The target is the stress-response A/B barrel domain-containing protein, and the binder is an antibody Fv made of a heavy chain (HC) and a light chain (LC). Every structure and every outcome described here is a model's prediction; nothing has been measured, and whether any of these designs really binds is unknown. Residues are numbered sequentially along each chain. Binder residues always carry HC or LC, and residues with neither label belong to the target.

Target sequence: MNIYTIYAELAEGVKDKEFVEKITEYFNTLPQLHAFRITRMKLGFRSADLGEWRIDMEFKTMQDLDDAMDRVLYAKDTMQAHIGFAKLVDADSLDHFLYRDWPDEV
Starting design: VH: QVQLVQSGAEMKKPGASVKVSCKASGYDFTDHDIHWVRQAPGQGLEWMGWIDPDNGNTNYAQKFQDWVTMTRDTSINTAYMELRLRSDDTAVYYCARALYLFDFETLGDWGQGTLVTVSS VL: DIQMTQSPSFLSASVGDRVTITCRASQGRSNYLAWYQQKPGKAPKLLIYALFFLQRGVPSRFGGSGSGTEFTLTISSLQPEDFATYYCQQYRKRLFTFGPGTKVEIK

Predicted starting complex, target first:
Amino acid sequence: MNIYTIYAELAEGVKDKEFVEKITEYFNTLPQLHAFRITRMKLGFRSADLGEWRIDMEFKTMQDLDDAMDRVLYAKDTMQAHIGFAKLVDADSLDHFLYRDWPDEV
Amino acid sequence: QVQLVQSGAEMKKPGASVKVSCKASGYDFTDHDIHWVRQAPGQGLEWMGWIDPDNGNTNYAQKFQDWVTMTRDTSINTAYMELRLRSDDTAVYYCARALYLFDFETLGDWGQGTLVTVSS
Amino acid sequence: DIQMTQSPSFLSASVGDRVTITCRASQGRSNYLAWYQQKPGKAPKLLIYALFFLQRGVPSRFGGSGSGTEFTLTISSLQPEDFATYYCQQYRKRLFTFGPGTKVEIK
């Protein structure tokens, strides 16, 4: 499994429900998306300065992830849904990670 | 397919202005910012600014703030860059279409470039 | 403003070599970096966006990586058509910044 993870803070004045609704609209435009999880940080020990919100997006293959990102760039429905949730986050807070399963495939 | 077709080469004197056009096709013109990037002969790429064609809002690099004007005409899907020229403004001027990921923009589609030559 | 450097400024390599180009930003917390290829007399071409995603039609021999302020473009097996200048670009706080470029010549 390939897991694309975003950490973010919400922009000033944005309500939790609005963000969850908008990002869910975005998820619904992605046929390549296998699963997602939305979580909020309880406690951070290492002072990593990551945003409170964690969004995990699971893709079965790297091709699925590449195809999903291509939809973000070029498909009007996905592009507009992506803009719809992205404007609700504090841009300076965003951190992105791609995780892979352990052990590595050969 | 997305195309950005720019106006032809220009030869100008210092103190003149040049207006380069960039005609877009193959997409909804108002959905994507247009960026302008220049390249002096033998030099690297230099970002000049962008225009939002939906509302006409602009953001210029500080170096160009009082020298460049970016406009558009949505009836003909065309962006314009006008520059008040100095002797060191000889360059190829590119328009490029923004692509979006989160709050990030990248330049996925480029015009062919317009050579502007400034000679004394 | 963010200042960008690239190393090396120039490299010469053989077909089949693994080539690595480094881009360094003066500031950065996010991985909003793109790589462009430019051949002589042509417009730049987007290769990699958001650090490591390949643009449409880009061969899989190209890869991007990095974090913080240091980023790399790798060509796993250099081909004759890879002769070009490569630019990194960062977008942060509404500003675009290009690196100065790395010229790759094929021996």

The starting antibody sits on a surface formed by target helices, the strand residues Tyr4, Ile6, Asp95 and His96, and nearby loops. At its centre, HC Phe102 lies among Tyr4, Ile6, His82, Phe85, Leu94 and His96, and its backbone hydrogen-bonds to His82. At one edge, HC Asp28 and HC Asp31 form salt bridges with Lys76. On the light-chain side, LC Phe53 covers Tyr4, Leu65 and Met69, LC Phe52 rests on Leu98, and LC Arg56 pairs with Asp70. LC Arg29 reaches Asp95, and LC Tyr32 hydrogen-bonds to His96.

The first trial puts valine in place of HC Tyr100, in the third heavy-chain loop. The tyrosine makes only slight contact with Val72, Leu73 and Ile83. The mutation is predicted to be neutral for binding, so the starting design remains the best design so far. Valine makes similarly light contact with Val72, Leu73 and His82. With so little resting on the old side chain, there is probably little to lose.

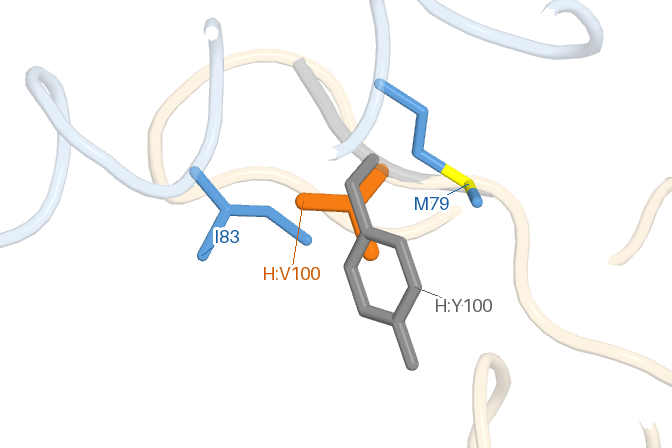
Valine in place of HC Tyr100, near Met79 and Ile83, with the old side chain in gray, the new one in orange and the target's residues in blue. Here and below, any dashes link polar atoms that lie close in one sampled model; a bond that most other predictions lack is treated as absent in the text.

The second trial places asparagine at HC Phe102, the aromatic residue at the centre of the interface described above. If this mutation is made, the binder is predicted to bind the target worse, and it is not kept. The model gives no reliable placement for the variant, so its contacts cannot be read. A likely reason is that a small polar side chain poorly replaces a large aromatic one among mostly nonpolar neighbours.

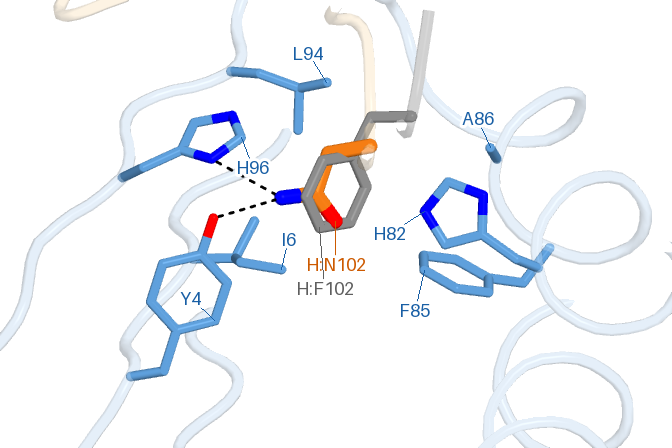
Asparagine in place of HC Phe102, with Tyr4, Ile6, His82, Phe85, Ala86, Leu94 and His96.

The third trial makes two mutations: threonine in place of HC Asp31, which pairs with Lys76 and touches Met79, and alanine in place of LC Phe53, which covers Tyr4, Leu65 and Met69. Predicted binding worsens with the pair, and neither is carried forward. HC Thr31 has no lasting contact, the neighbouring HC Asp28 also loses its salt bridge with Lys76, and LC Ala53 only grazes Met69. Lost charge pairing and lost nonpolar cover could both contribute, but the trial cannot separate them.

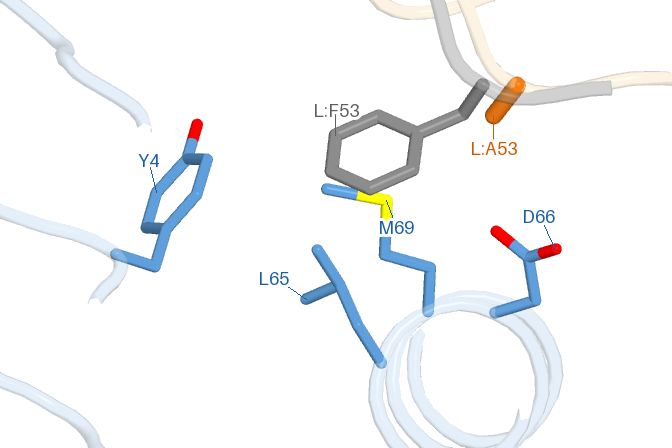
Alanine in place of LC Phe53, with Tyr4, Leu65, Asp66 and Met69.

The fourth trial puts glycine at two heavy-chain positions: HC Asp28, which pairs with Lys76, and HC Leu101, which lightly touches Met69, Val72 and His82. Together they are predicted to hurt binding severely, and the best design so far is unchanged. The model offers no dependable pose from which to read new contacts. Glycine supplies neither a negative charge nor a nonpolar side chain, so either loss may matter; the share belonging to each is unknown.

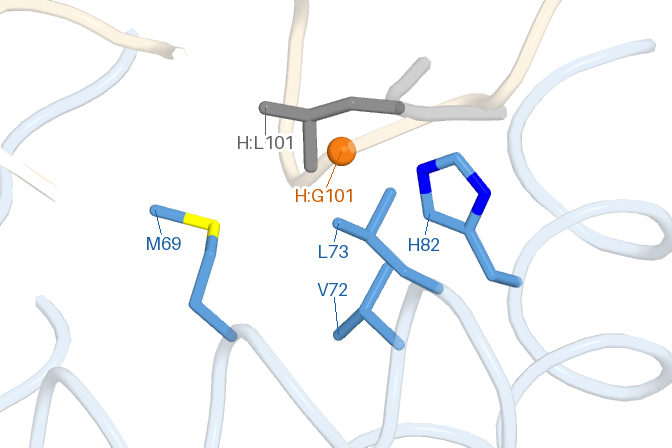
Glycine in place of HC Leu101, with Met69, Val72, Leu73 and His82.

The fifth trial combines serine in place of HC Asp103, which sits against Ala91, with valine in place of LC Tyr32, which hydrogen-bonds to His96 and lies against it. With both made, the binder is predicted to bind about equally well, and neither is adopted. HC Ser103 still rests on Ala91, while LC Val32 keeps no steady contact. LC Ser30 gains a hydrogen bond to Asp95, which may offset part of that loss.

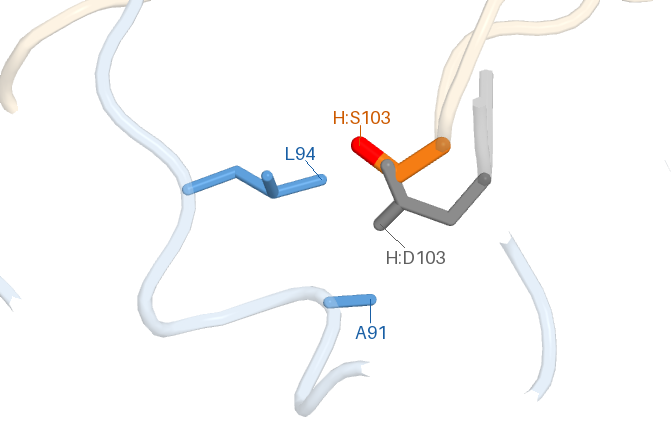
Serine in place of HC Asp103, with Ala91 and Leu94.

The sixth trial returns to HC Asp103, still lying against Ala91, and tries asparagine there alone. Predicted binding improves, and HC Asn103 becomes part of the best design so far. The asparagine keeps the contact with Ala91. Elsewhere, the backbone of LC Asn31 gains a hydrogen bond to His96 and LC Phe52 reaches Tyr4 and His96, although LC Tyr32 loses its hydrogen bond to His96. Asparagine is close to aspartate in size but uncharged, which may suit a region containing the acidic Asp92.

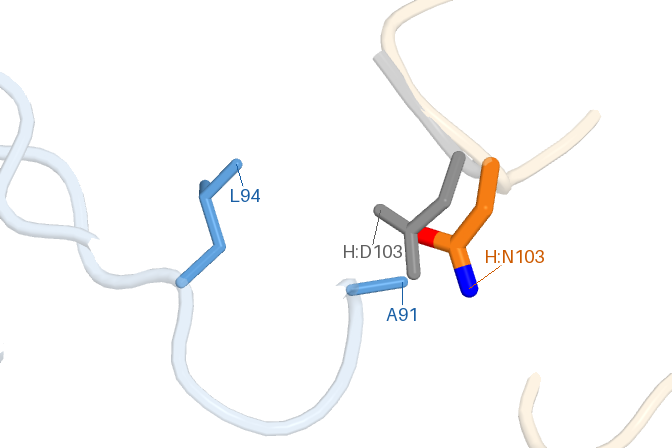
Asparagine in place of HC Asp103, with Ala91 and Leu94.

The seventh trial puts arginine in place of HC Phe104, which has no steady contact with the target. The mutation is predicted to hurt binding badly, and phenylalanine stays. No trustworthy pose is available, so the contacts do not explain the result. The old residue's lack of contact shows only that it is not gripping the target, not that any replacement will be tolerated.

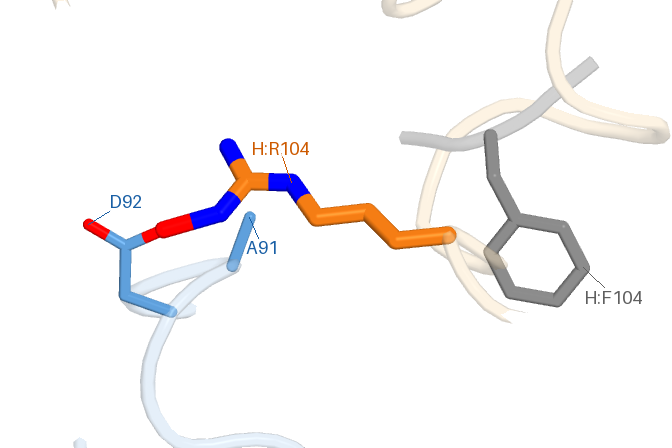
Arginine in place of HC Phe104, with Ala91 and Asp92.

The eighth trial places methionine at LC Phe53, which covers Tyr4, Leu65 and Met69. If the mutation is made, the binder is predicted to bind worse, and it is dropped. LC Met53 still touches Leu65 and Met69 but no longer Tyr4, and LC Phe52 loses both Tyr4 and His96. Methionine is nonpolar but not aromatic, so it may be a poorer partner for Tyr4.

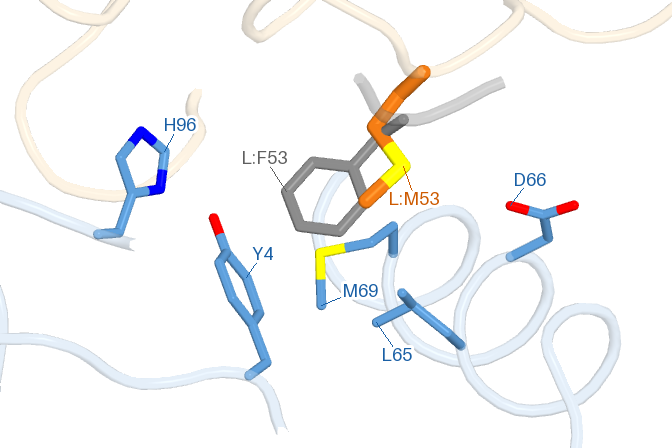
Methionine in place of LC Phe53, with Tyr4, Leu65, Asp66, Met69 and His96.

The ninth trial replaces HC Asn103, which rests on Ala91, with glycine. Predicted binding worsens, and asparagine is retained. The glycine only brushes His82 and Ala86, its contact with Ala91 is gone, and the backbone hydrogen bond from LC Asn31 to His96 disappears. The simplest inference is that this position benefits from having a side chain.

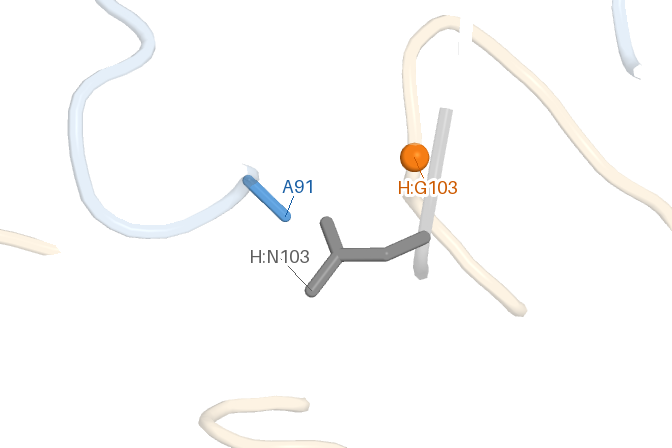
Glycine in place of HC Asn103, with Ala91.

The tenth trial puts phenylalanine in place of HC Tyr100, which makes only light contact with Val72 and Leu73. The mutation is predicted to hurt binding, and the tyrosine stays. Yet HC Phe100 now lies against His82, Ile83 and Ala86, a larger contact than before. Elsewhere, HC Phe102 leaves Leu94 and LC Asn31 loses its backbone hydrogen bond to His96. These shifts may outweigh the gain, but the contacts do not settle it. Loss of the hydroxyl is not a sufficient explanation, since valine also lacks one and came out about even in the earlier background.

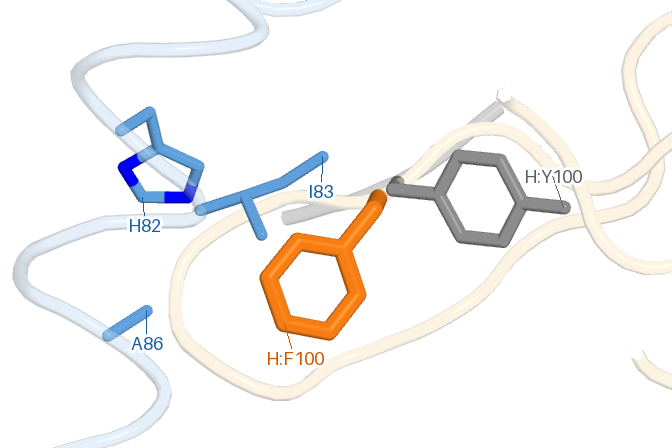
Phenylalanine in place of HC Tyr100, with His82, Ile83 and Ala86.

The eleventh trial places methionine at LC Phe52, which now spans Tyr4, His96, Phe97 and Leu98. With this mutation, the binder is predicted to bind worse, and the best design so far is unchanged. LC Met52 keeps only Leu98. The lost contacts are all with aromatic residues, so an aromatic side chain probably suits this spot better.

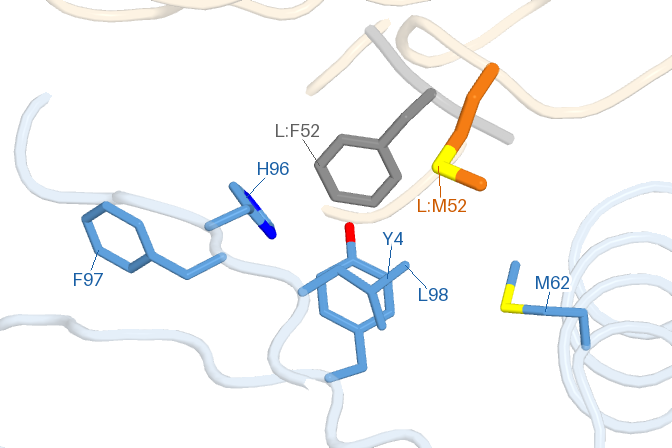
Methionine in place of LC Phe52, with Tyr4, Met62, His96, Phe97 and Leu98.

The twelfth trial makes two light-chain mutations: phenylalanine in place of LC Tyr32, which lies on Leu94, and asparagine in place of LC Lys93, which has no steady contact. Predicted binding improves with the pair, and both are carried forward. LC Phe32 touches Leu94 and His96, while LC Asn93 still makes no steady contact. A less polar ring may suit Leu94, but the pair was not split, so the credit remains shared.

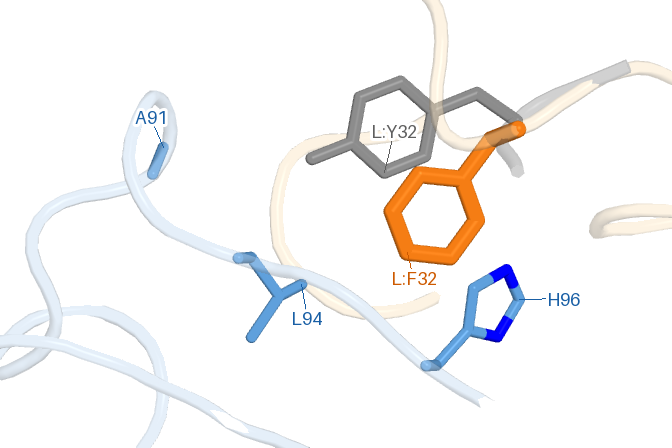
Phenylalanine in place of LC Tyr32, with Ala91, Leu94 and His96.

The thirteenth trial puts glycine in place of HC Phe102, which now nestles among Ile6, His82, Phe85, Ala86 and Leu94, with its backbone hydrogen-bonded to His82. The mutation is predicted to hurt binding severely, and it is rejected. HC Gly102 makes only faint contact with His82 and Ala86. Removing the whole aromatic side chain probably leaves the nonpolar centre of the interface unfilled.

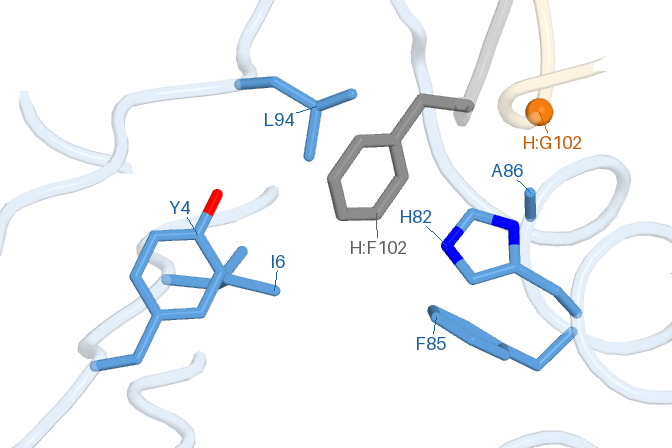
Glycine in place of HC Phe102, with Tyr4, Ile6, His82, Phe85, Ala86 and Leu94.

The fourteenth trial again puts arginine in place of HC Phe104, still without steady contact, now together with histidine in place of LC Gln55, which hydrogen-bonds to Tyr74. If both are made, the binder is predicted to bind better, and both join the best design so far. HC Arg104 hydrogen-bonds to the backbone of Ala91, while LC His55 keeps its hydrogen bond to Tyr74 and also lies against it. Histidine's aromatic ring may suit Tyr74. Why arginine fares differently here is unresolved: its partner mutation and the background have both changed.

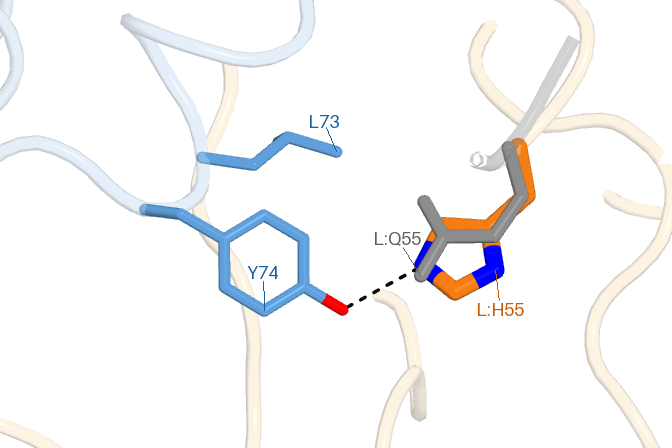
Histidine in place of LC Gln55, with Leu73 and Tyr74.

The fifteenth trial pairs glutamate in place of HC Asp28, which bridges to Lys76, with arginine in place of HC Leu101, which lies on Met69 and His82. Predicted binding worsens greatly, and neither is kept. The variant has no dependable pose. Glutamate preserves the negative charge, so arginine's charge beside nonpolar Met69 is a plausible culprit, though the trial does not isolate it.

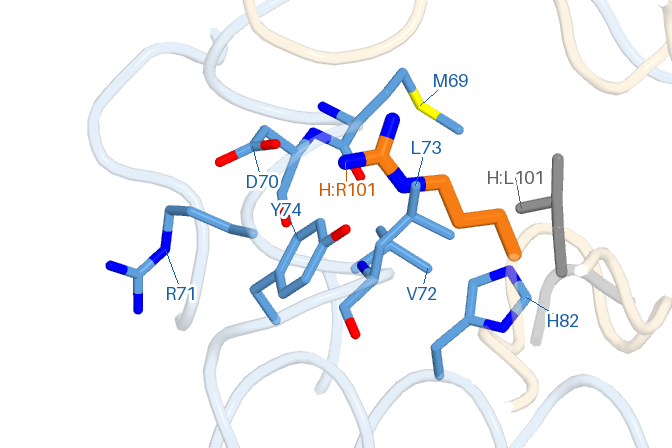
Arginine in place of HC Leu101, laid onto the earlier design's pose, with Met69, Asp70, Arg71, Val72, Leu73, Tyr74 and His82.

The sixteenth trial puts phenylalanine in place of HC Leu101, again starting from its contacts with Met69 and His82. The mutation is predicted to help binding, and it is kept. HC Phe101 lies against Tyr4, Met69 and Val72, giving up His82. A larger, aromatic, nonpolar side chain probably covers this patch better.

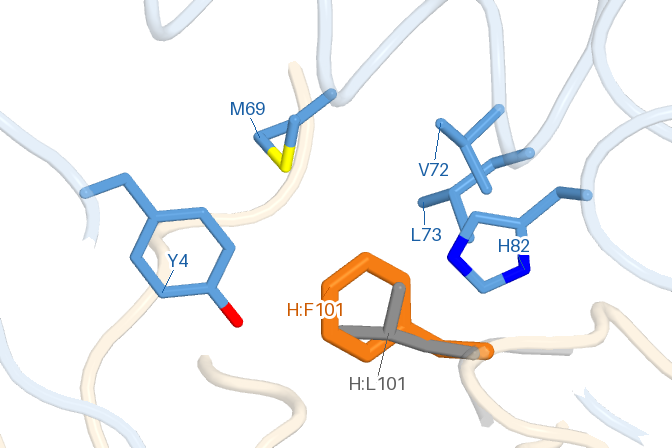
Phenylalanine in place of HC Leu101, with Tyr4, Met69, Val72, Leu73 and His82.

This last variant is the best design overall, predicted to bind far better than the start. It carries HC Phe101, HC Asn103 and HC Arg104, with LC Phe32, LC His55 and LC Asn93. In its confident modelled interface, HC Arg104 also forms a salt bridge with Asp92.

Final design: VH: QVQLVQSGAEMKKPGASVKVSCKASGYDFTDHDIHWVRQAPGQGLEWMGWIDPDNGNTNYAQKFQDWVTMTRDTSINTAYMELRLRSDDTAVYYCARALYFFNRETLGDWGQGTLVTVSS VL: DIQMTQSPSFLSASVGDRVTITCRASQGRSNFLAWYQQKPGKAPKLLIYALFFLHRGVPSRFGGSGSGTEFTLTISSLQPEDFATYYCQQYRNRLFTFGPGTKVEIK

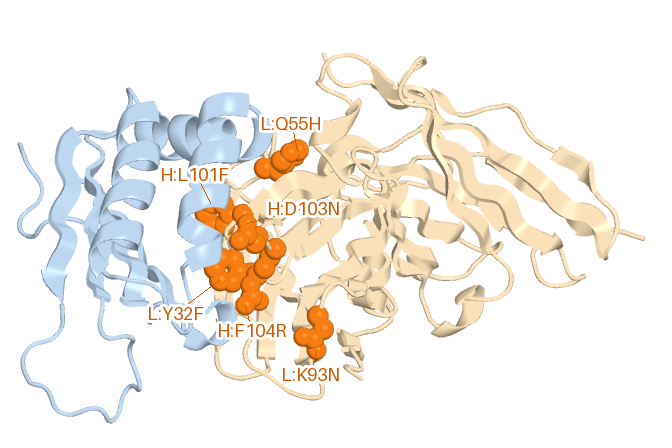
The whole final complex, with the target in pale blue, the binder in pale orange and the side chains that differ from the start as orange spheres.

What the predictions favor is an aromatic, nonpolar core with charges placed at its edges. HC 102 calls for phenylalanine: both asparagine and glycine weaken predicted binding. HC 101 favors a large nonpolar side chain, phenylalanine over leucine; glycine and arginine coincide with severe losses, though always alongside a change at HC 28. LC 52 and LC 53 favor phenylalanine over methionine, and alanine at LC 53 fares poorly in a paired trial.

Around this core, aspartates at HC 28 and HC 31 suit Lys76, but neither was tested alone. HC 103 favors asparagine over aspartate or glycine, while serine was tried only in a pair. LC 32 tolerates phenylalanine and LC 55 histidine, each within a favorable pair. Arginine at HC 104 can reach Ala91 and Asp92, but its value depends on context. LC Arg56, never varied, pairs with Asp70 throughout the start and final models. HC Tyr100 is best left alone, since extra contact there does not bring better predicted binding. Above all, the predictions advise against shrinking the central aromatics or placing polar groups among them.